# Reshaping a nanobody against a NUDIX hydrolase

The nanobody covers a mixed surface on its target, a NUDIX hydrolase: strands bearing hydrophobic side chains, a helix rich in charged residues, and loops that offer both kinds of chemistry.

Target sequence: MTVRCIMVFLYKWQNGEPRYLLLKRNPKLGGYWQPVTGFIDEPETNRHAALRELTEETGIEEYERVTDPNHYFFFDMNGTSCSVSVLAVEVTDPPEIEISFEHTECKWLSYEEARQTLYWENNVETLDKLHQQLLAQGKH

Starting nanobody: QVQLVESGGGLVQPGGRLRLSCAASGFTFIPYVMQWYRQSPGTERELVAAIDHFGIGTDYGDSVKGRFTISRDNAKTTVYLEMNSLKPEDTATYYCSARRPYTQYWGRGTQVTVSS

Predicted structure:
């Protein structure tokens, strides 16, 4: 059985460079650092799932744009297969982050810091692709 | 219709063991953190154990750590609680719960009684 998952890189521009929001999973539920992640609830679209998960995990309801890095991947964990669709969401002057019960900390990090902080290699690979795309586009 | 149906409770002697099951239906199971709570008369409901979506992260109340084990079977949409070395203090109604940031479902509970 394959479960449809969504990964959302929330970013903002600071001094001409993107900074990324990472969340620390509750230590009692794994304790690793990750972007906003969740599940796609049928029949919602990737975009709707990304924005819903963003609000559920961070409290953010307003954004500038959604960026699609045209990237997805699969993973298997304890007999469950998950397909992961990726979107990025840009915010300007976001409010204080309201983390959910699934997490205990959040940080806005530079690309280099986020790369070193992310626990899962597929998250790092995704960040690398997104970051290259954002640098090529530049700040709007 | 959402349902969480607990089973496996009963009367057991101190030092005994029980396995609780919670069968879930009417919703997509994997997105939920699954939990066991318990409540004795006159007390607040307390968290006994929790397990994340894929069964990797687990949490236990201090009084049950080392004695109880939570697990989940995503294919069968079922969560389990293995209870070993039971004590009279473990006597309670045990509730299954499924939780997401803005949604929480509860079962009706199953009674566990530990008595000499």
């Amino acid at each position: 059985m394959t479960v449809r998952c969504i990964m959302v890189f929330l970013y903002k521009w600071q001094n001409g460079e993107p900074r990324y929001l990472l969340l620390k999973r509750n230590p009692k539920l794994g304790g690793y650092w990750q972007p906003v992640t969740g599940f796609i609830d049928e029949p919602e679209t990737n975009r709707h799932a990304a924005l819903r998960e963003l609000t559920e995990e961070t409290g953010i309801e307003e954004y500038e744009r959604v960026t699609d890095p045209n990237h997805y991947f699969f993973f298997d964990m304890n007999g469950t297969s998950c397909s992961v669709s990726v979107l990025a969401v840009e915010v300007t002057d976001p409010p204080e982050i309201e983390i959910s019960f699934e997490h205990t900390e959040c940080k806005w990090l530079s690309y280099e810091e986020a790369r070193q902080t992310l626990y899962w290699e597929n998250n790092v690979e995704t960040l690398d692709k997104l970051h290259q795309q954002l640098l090529a586009q530049g700040k709007h | 219709q959402v349902q969480l149906v607990e089973s496996g409770g009963g009367l057991v002697q101190p030092g005994g063991r029980l396995r609780l099951s919670c069968a879930a239906s009417g919703f997509t199971f994997i997105p939920y953190v699954m939990q066991w709570y318990r409540q004795s008369p006159g007390t607040e409901r307390e968290l006994v154990a929790a397990i994340d979506h894929f069964g990797i992260g687990t949490d236990y109340g201090d009084s049950v750590k080392g004695r109880f084990t939570i697990s989940r079977d995503n294919a069968k949409t079922t969560v389990y609680l293995e209870m070993n070395s039971l004590k009279p203090e473990d006597t309670a109604t045990y509730y299954c719960s499924a939780r997401r940031p803005y949604t929480q479902y509860w079962g009706r509970g199953t009674q566990v009684t530990v008595s000499s």

Residues are numbered sequentially along each chain, not by an antibody scheme. Every structure and every verdict on binding here comes from computation, not from experiment.

In the starting model, the binder's CDR1 loop lies against target V3 and F39. CDR2 shares F39 and extends to target M77, N78 and K28, while CDR3 meets target F101, D41 and the helix around E56. Each round mutates the best design so far, called the incumbent, and is compared with it.

## Target F101 and the surrounding surface

Round 1 makes R99→K in CDR3, and the mutation is predicted to be tolerated. Lysine rests against target F101 as arginine does, probably because both offer the ring a flexible hydrocarbon stem. With nothing gained, the starting design remains the incumbent.

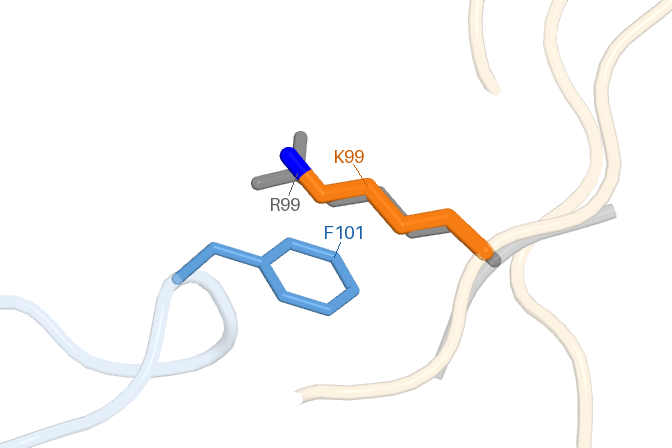
R99→K beside target F101, with the old side chain gray, the new one orange and target residues blue. Dashes in these pictures mark polar contacts in a single prediction; the text goes by what most predictions agree on, which may be fewer bonds.

Round 2 combines P31→L, I56→Y and Y102→F, one in each CDR, and computed binding goes down sharply. In the incumbent, P31 touches target F39, I56 lies on target M77 and N78, and Y102 meets target E56 and hydrogen-bonds to the backbone of target T55. The variant cannot be placed reliably. Added bulk at 31 or 56 may be responsible, but no mutation can be singled out.

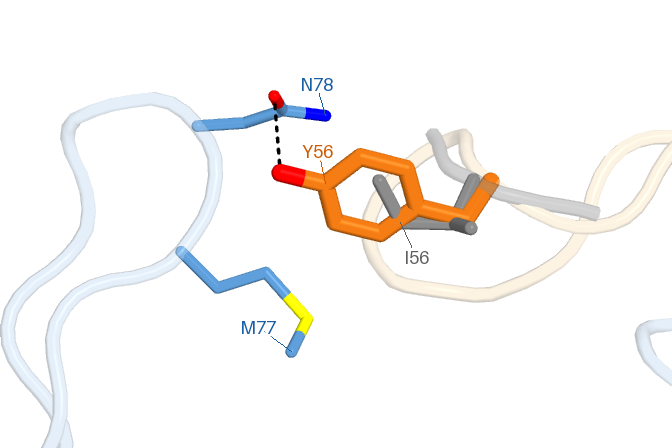
I56→Y with target M77 and N78.

In round 3, V33→I in CDR1 scores level with the incumbent and is not kept. The longer side chain still touches target F101 and also reaches E102, but binder H53 loses its hydrogen bond to that glutamate. The gain and loss may cancel.

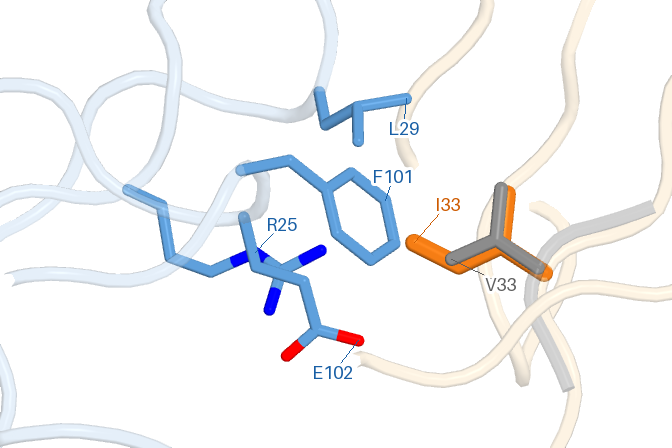
V33→I among target R25, L29, F101 and E102.

## CDR3 and the target's acidic patch

Round 4 brings D52→L and G55→P in CDR2 together with R100→Y in CDR3, and scores far below the incumbent. Binder D52 only grazes target R25 and L29, as G55 does target N78, whereas R100 forms salt bridges with target D41 and E53. Tyrosine has no charge to replace these, although without a dependable model of the variant all three mutations remain suspects.

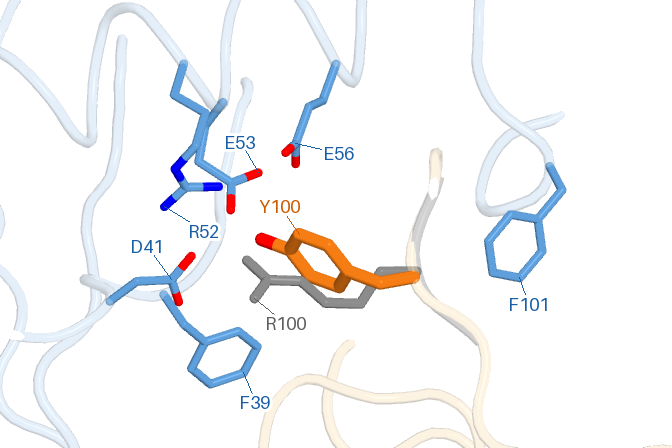
R100→Y near target D41, R52, E53 and E56, with the variant laid onto the earlier design's pose.

Round 5 tests R100→H alone. Computed binding falls steeply, and no trustworthy pose emerges. Histidine is shorter than arginine and mostly neutral, so it probably cannot sustain the salt bridges to target D41 and E53. Arginine appears valuable here even though the target's own positive R52 is close by.

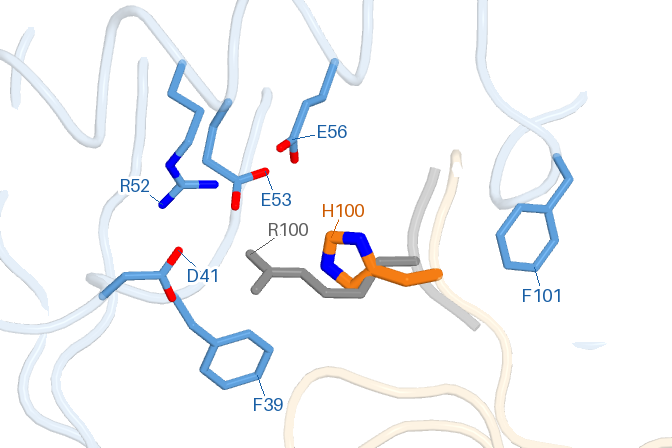
R100→H with target D41, R52, E53 and E56.

Y102→L, the CDR3 mutation of round 6, leaves computed binding about the same, so the incumbent stays. Leucine keeps the contact with target E56 but gives up the hydrogen bond to the target T55 backbone. That bond seems to contribute little, as is common where water can serve as a partner instead.

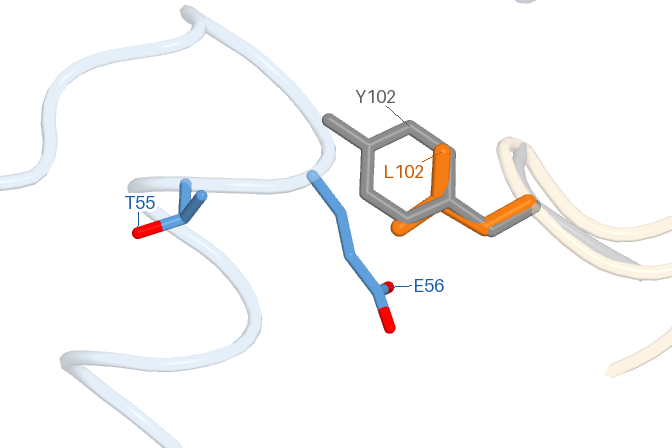
Y102→L beside target T55 and E56.

Round 7 introduces I30→P in CDR1, D59→Y in CDR2 and P101→D in CDR3, a set predicted to be severely damaging. Beforehand, I30 sits on target V3 and F39, D59 pairs with the charge of target K28, and P101 nestles against target E56, S100 and F101. The variant's placement is uncertain. Losing a salt bridge, constraining CDR1 and bringing an acid near a glutamate are all plausible costs.

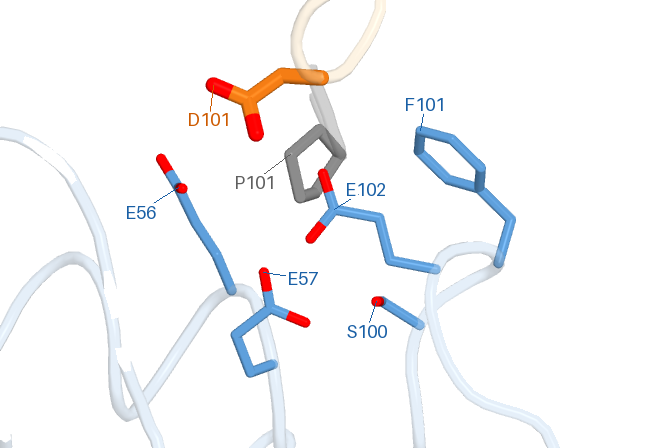
P101→D among target E56, E57, S100, F101 and E102.

With G57→R in CDR2 and R99→G and P101→V in CDR3, round 8 scores far below the incumbent. Binder G57 had only skimmed the target loop from K28 to G30, but R99 and P101 both lay against target F101. Changing both may loosen CDR3 around that ring. The variant has no reliable pose to confirm this, and the new arginine could also contribute.

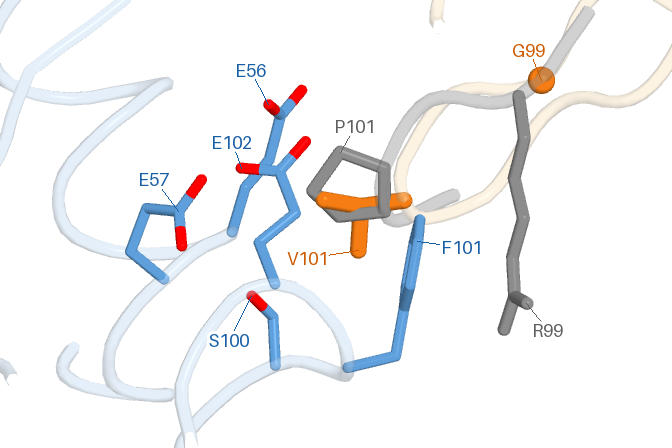
P101→V and R99→G with target E56, S100, F101 and E102.

## CDR2 and the target loop around L29

Round 9 makes G57→Y alone, and computed binding goes up. Where glycine hardly reached the target, tyrosine lies against target L29 and G30, suggesting that the ring covers previously unused surface. Elsewhere, binder P101 gains contact with target E102, while I30 leaves target V3 and H53 loses its hydrogen bond to target E102. The Y57 design becomes the incumbent.

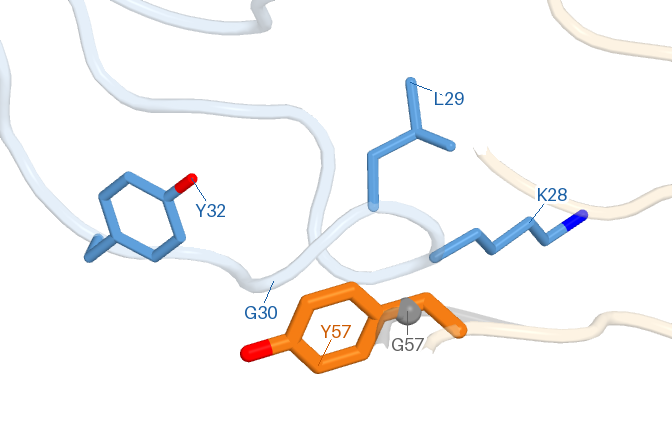
G57→Y beside target K28, L29, G30 and Y32.

## The flanks of CDR3

In round 10, R99→L is predicted to be tolerated, with no gain to carry forward. Leucine preserves the contact with target F101, which supports the idea that hydrocarbon matters more than charge here. Binder P101 loses contact with target E56, and Y102 loses its hydrogen bond to target T55, at no evident net cost.

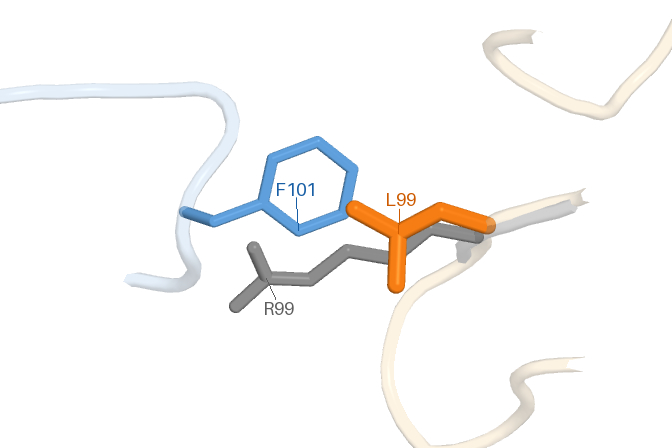
R99→L next to target F101.

Round 11 tries Y102→Q, which scores on a par with the incumbent and does not replace it. Like leucine earlier, glutamine touches target E56 without bonding to the target T55 backbone. Binder Y57 also picks up target Y32. Position 102 apparently has no particular need for an aromatic ring.

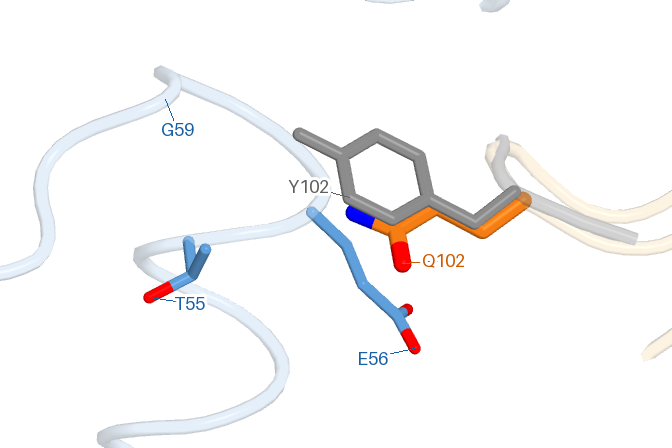
Y102→Q with target T55, E56 and G59.

## Around the target's rings at F39 and F101

P31→A in CDR1, tested in round 12, is predicted to be advantageous. Alanine touches target F39 just as proline did, and the new contacts arise elsewhere: binder T28 hydrogen-bonds to target D41, I30 returns to target V3, and H53 regains its bond to target E102. Removing the rigid proline ring may let neighboring residues settle more favorably. A31 joins Y57 in the incumbent.

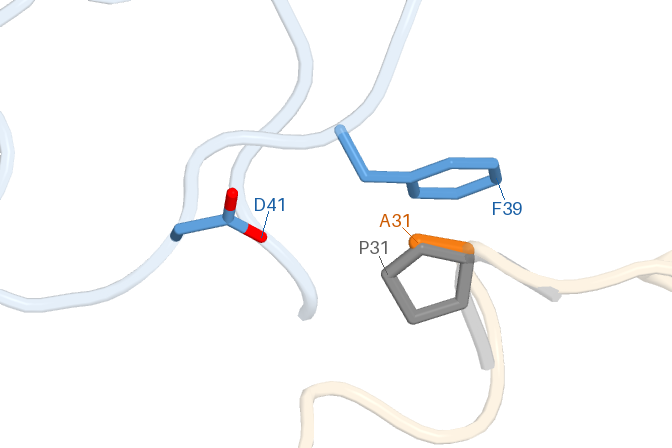
P31→A beside target F39 and D41.

Round 13 makes R99→W and yields a much poorer predicted binder. Tryptophan keeps the contact with target F101 and adds target E102, but binder V33 and P101 both lose their hold on F101. The bulky indole seems to displace its neighbors in a way that lysine and leucine do not. A residue can gain contacts while the interface as a whole suffers.

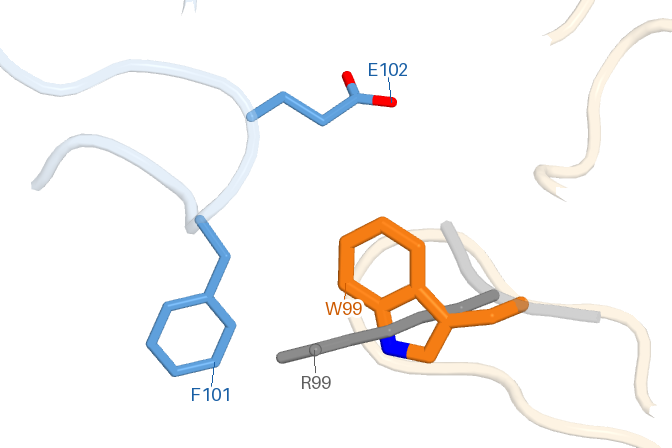
R99→W with target F101 and E102.

## The three CDRs across the interface

Round 14 applies the reversion Y57→G in CDR2, and computed binding goes down. The ring's packing against target L29 and G30 dwindles to a glancing touch. Binder D52 now meets target L29, but P101 loses target F101. Tyrosine is thus favored with either proline or alanine at binder position 31, and it stays.

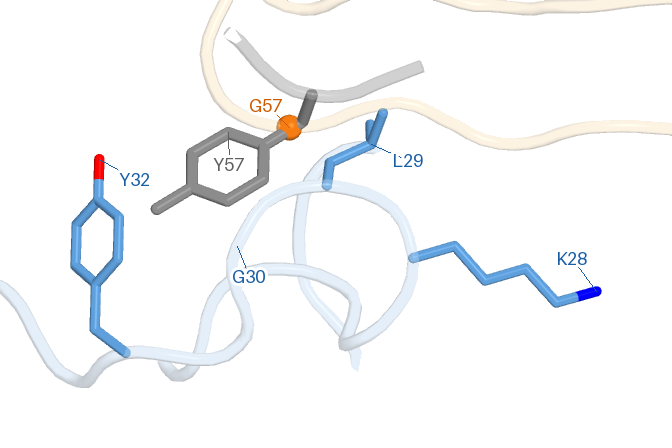
Y57→G beside target K28, L29, G30 and Y32.

Round 15 groups I30→F, I56→L and Y102→Q, and the result scores below the incumbent. F30 still covers target V3 and F39. L56 keeps target M77 but loses N78, Q102 keeps target E56 but loses T55, and binder P101 parts from target F101. Since Y102→Q was tolerated in an earlier design, the isoleucine replacements are the likelier cause, though neither is tested alone.

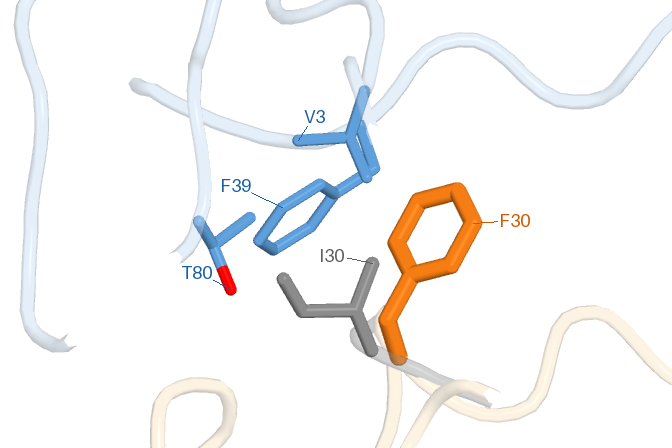
I30→F among target V3, F39 and T80.

Round 16 groups A31→G, R99→L and Y102→R, and the result is a better predicted binder. G31 only brushes target F39, where alanine made fuller contact, and L99 takes over the contact with target F101. R102 touches target T55 but lacks tyrosine's contact with target E56, while binder Y57 extends to target K28.

Arginine might suit this acidic neighborhood, but it forms no salt bridge in the model. The contacts do not clearly explain the gain, so credit belongs to the set, and all three mutations enter the incumbent.

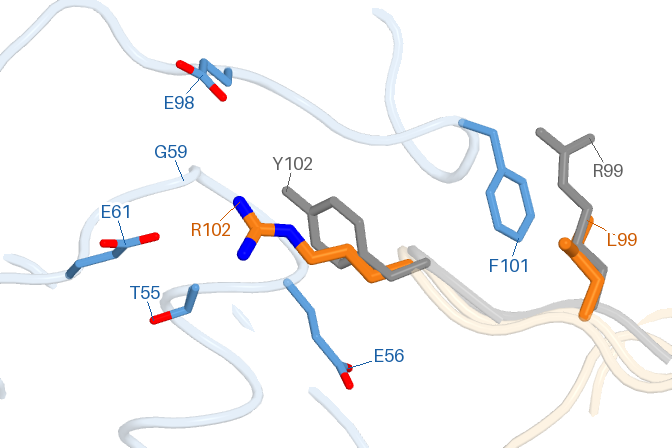
Y102→R and R99→L with target T55, E56, E61, E98 and F101.

In round 17, G55→P in CDR2 is predicted to be highly damaging and is discarded. Glycine scarcely meets target N78, and proline adds only faint contact with target R25 and L29, which does not account for the drop. One possibility is that this turn needs a backbone shape open to glycine but closed to proline.

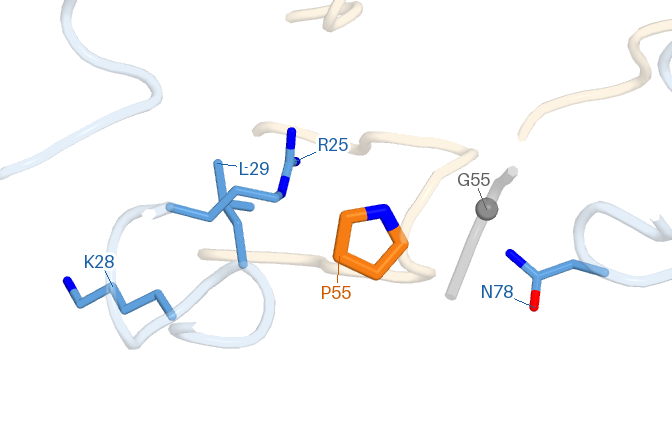
G55→P near target R25, K28, L29 and N78, with the old binder laid onto the new pose.

## The whole interface

The best design is the one from round 16, which scores far above the start and has a confidently modelled interface. Relative to the starting nanobody, it carries P31→G, G57→Y, R99→L and Y102→R.

Final sequence: QVQLVESGGGLVQPGGRLRLSCAASGFTFIGYVMQWYRQSPGTERELVAAIDHFGIYTDYGDSVKGRFTISRDNAKTTVYLEMNSLKPEDTATYYCSALRPRTQYWGRGTQVTVSS

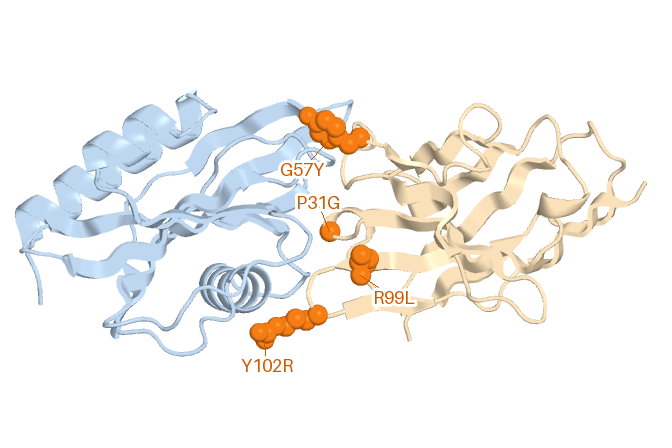
The final complex, with the target pale blue, the binder pale orange and side chains that differ from the start as orange spheres.

The predictions favor a binder that covers the target's strands with hydrophobic side chains. In the final model, binder I30 lies on target V3 and F39, I56 on target M77, and F54 across target F39, F75, M77, T80 and C82. Polar links border this patch, from binder T28, H53 and D59 to target D41, E102 and K28 respectively. These roles rest mainly on modelled contacts, since none of these binder residues is mutated alone.

The clearest predicted preferences are for arginine at binder position 100, which ends up bridging target D41 and E56, and tyrosine at 57, against the target loop from K28 to G30. Around target F101, the models favor keeping binder P101, with valine or isoleucine at 33 and leucine, lysine or arginine at 99. A small residue suits binder position 31, while 102 accepts varied chemistry.

For computed binding, the things to avoid are removing the charge at binder position 100, stripping the ring from 57, crowding 99 with tryptophan and putting proline at 55.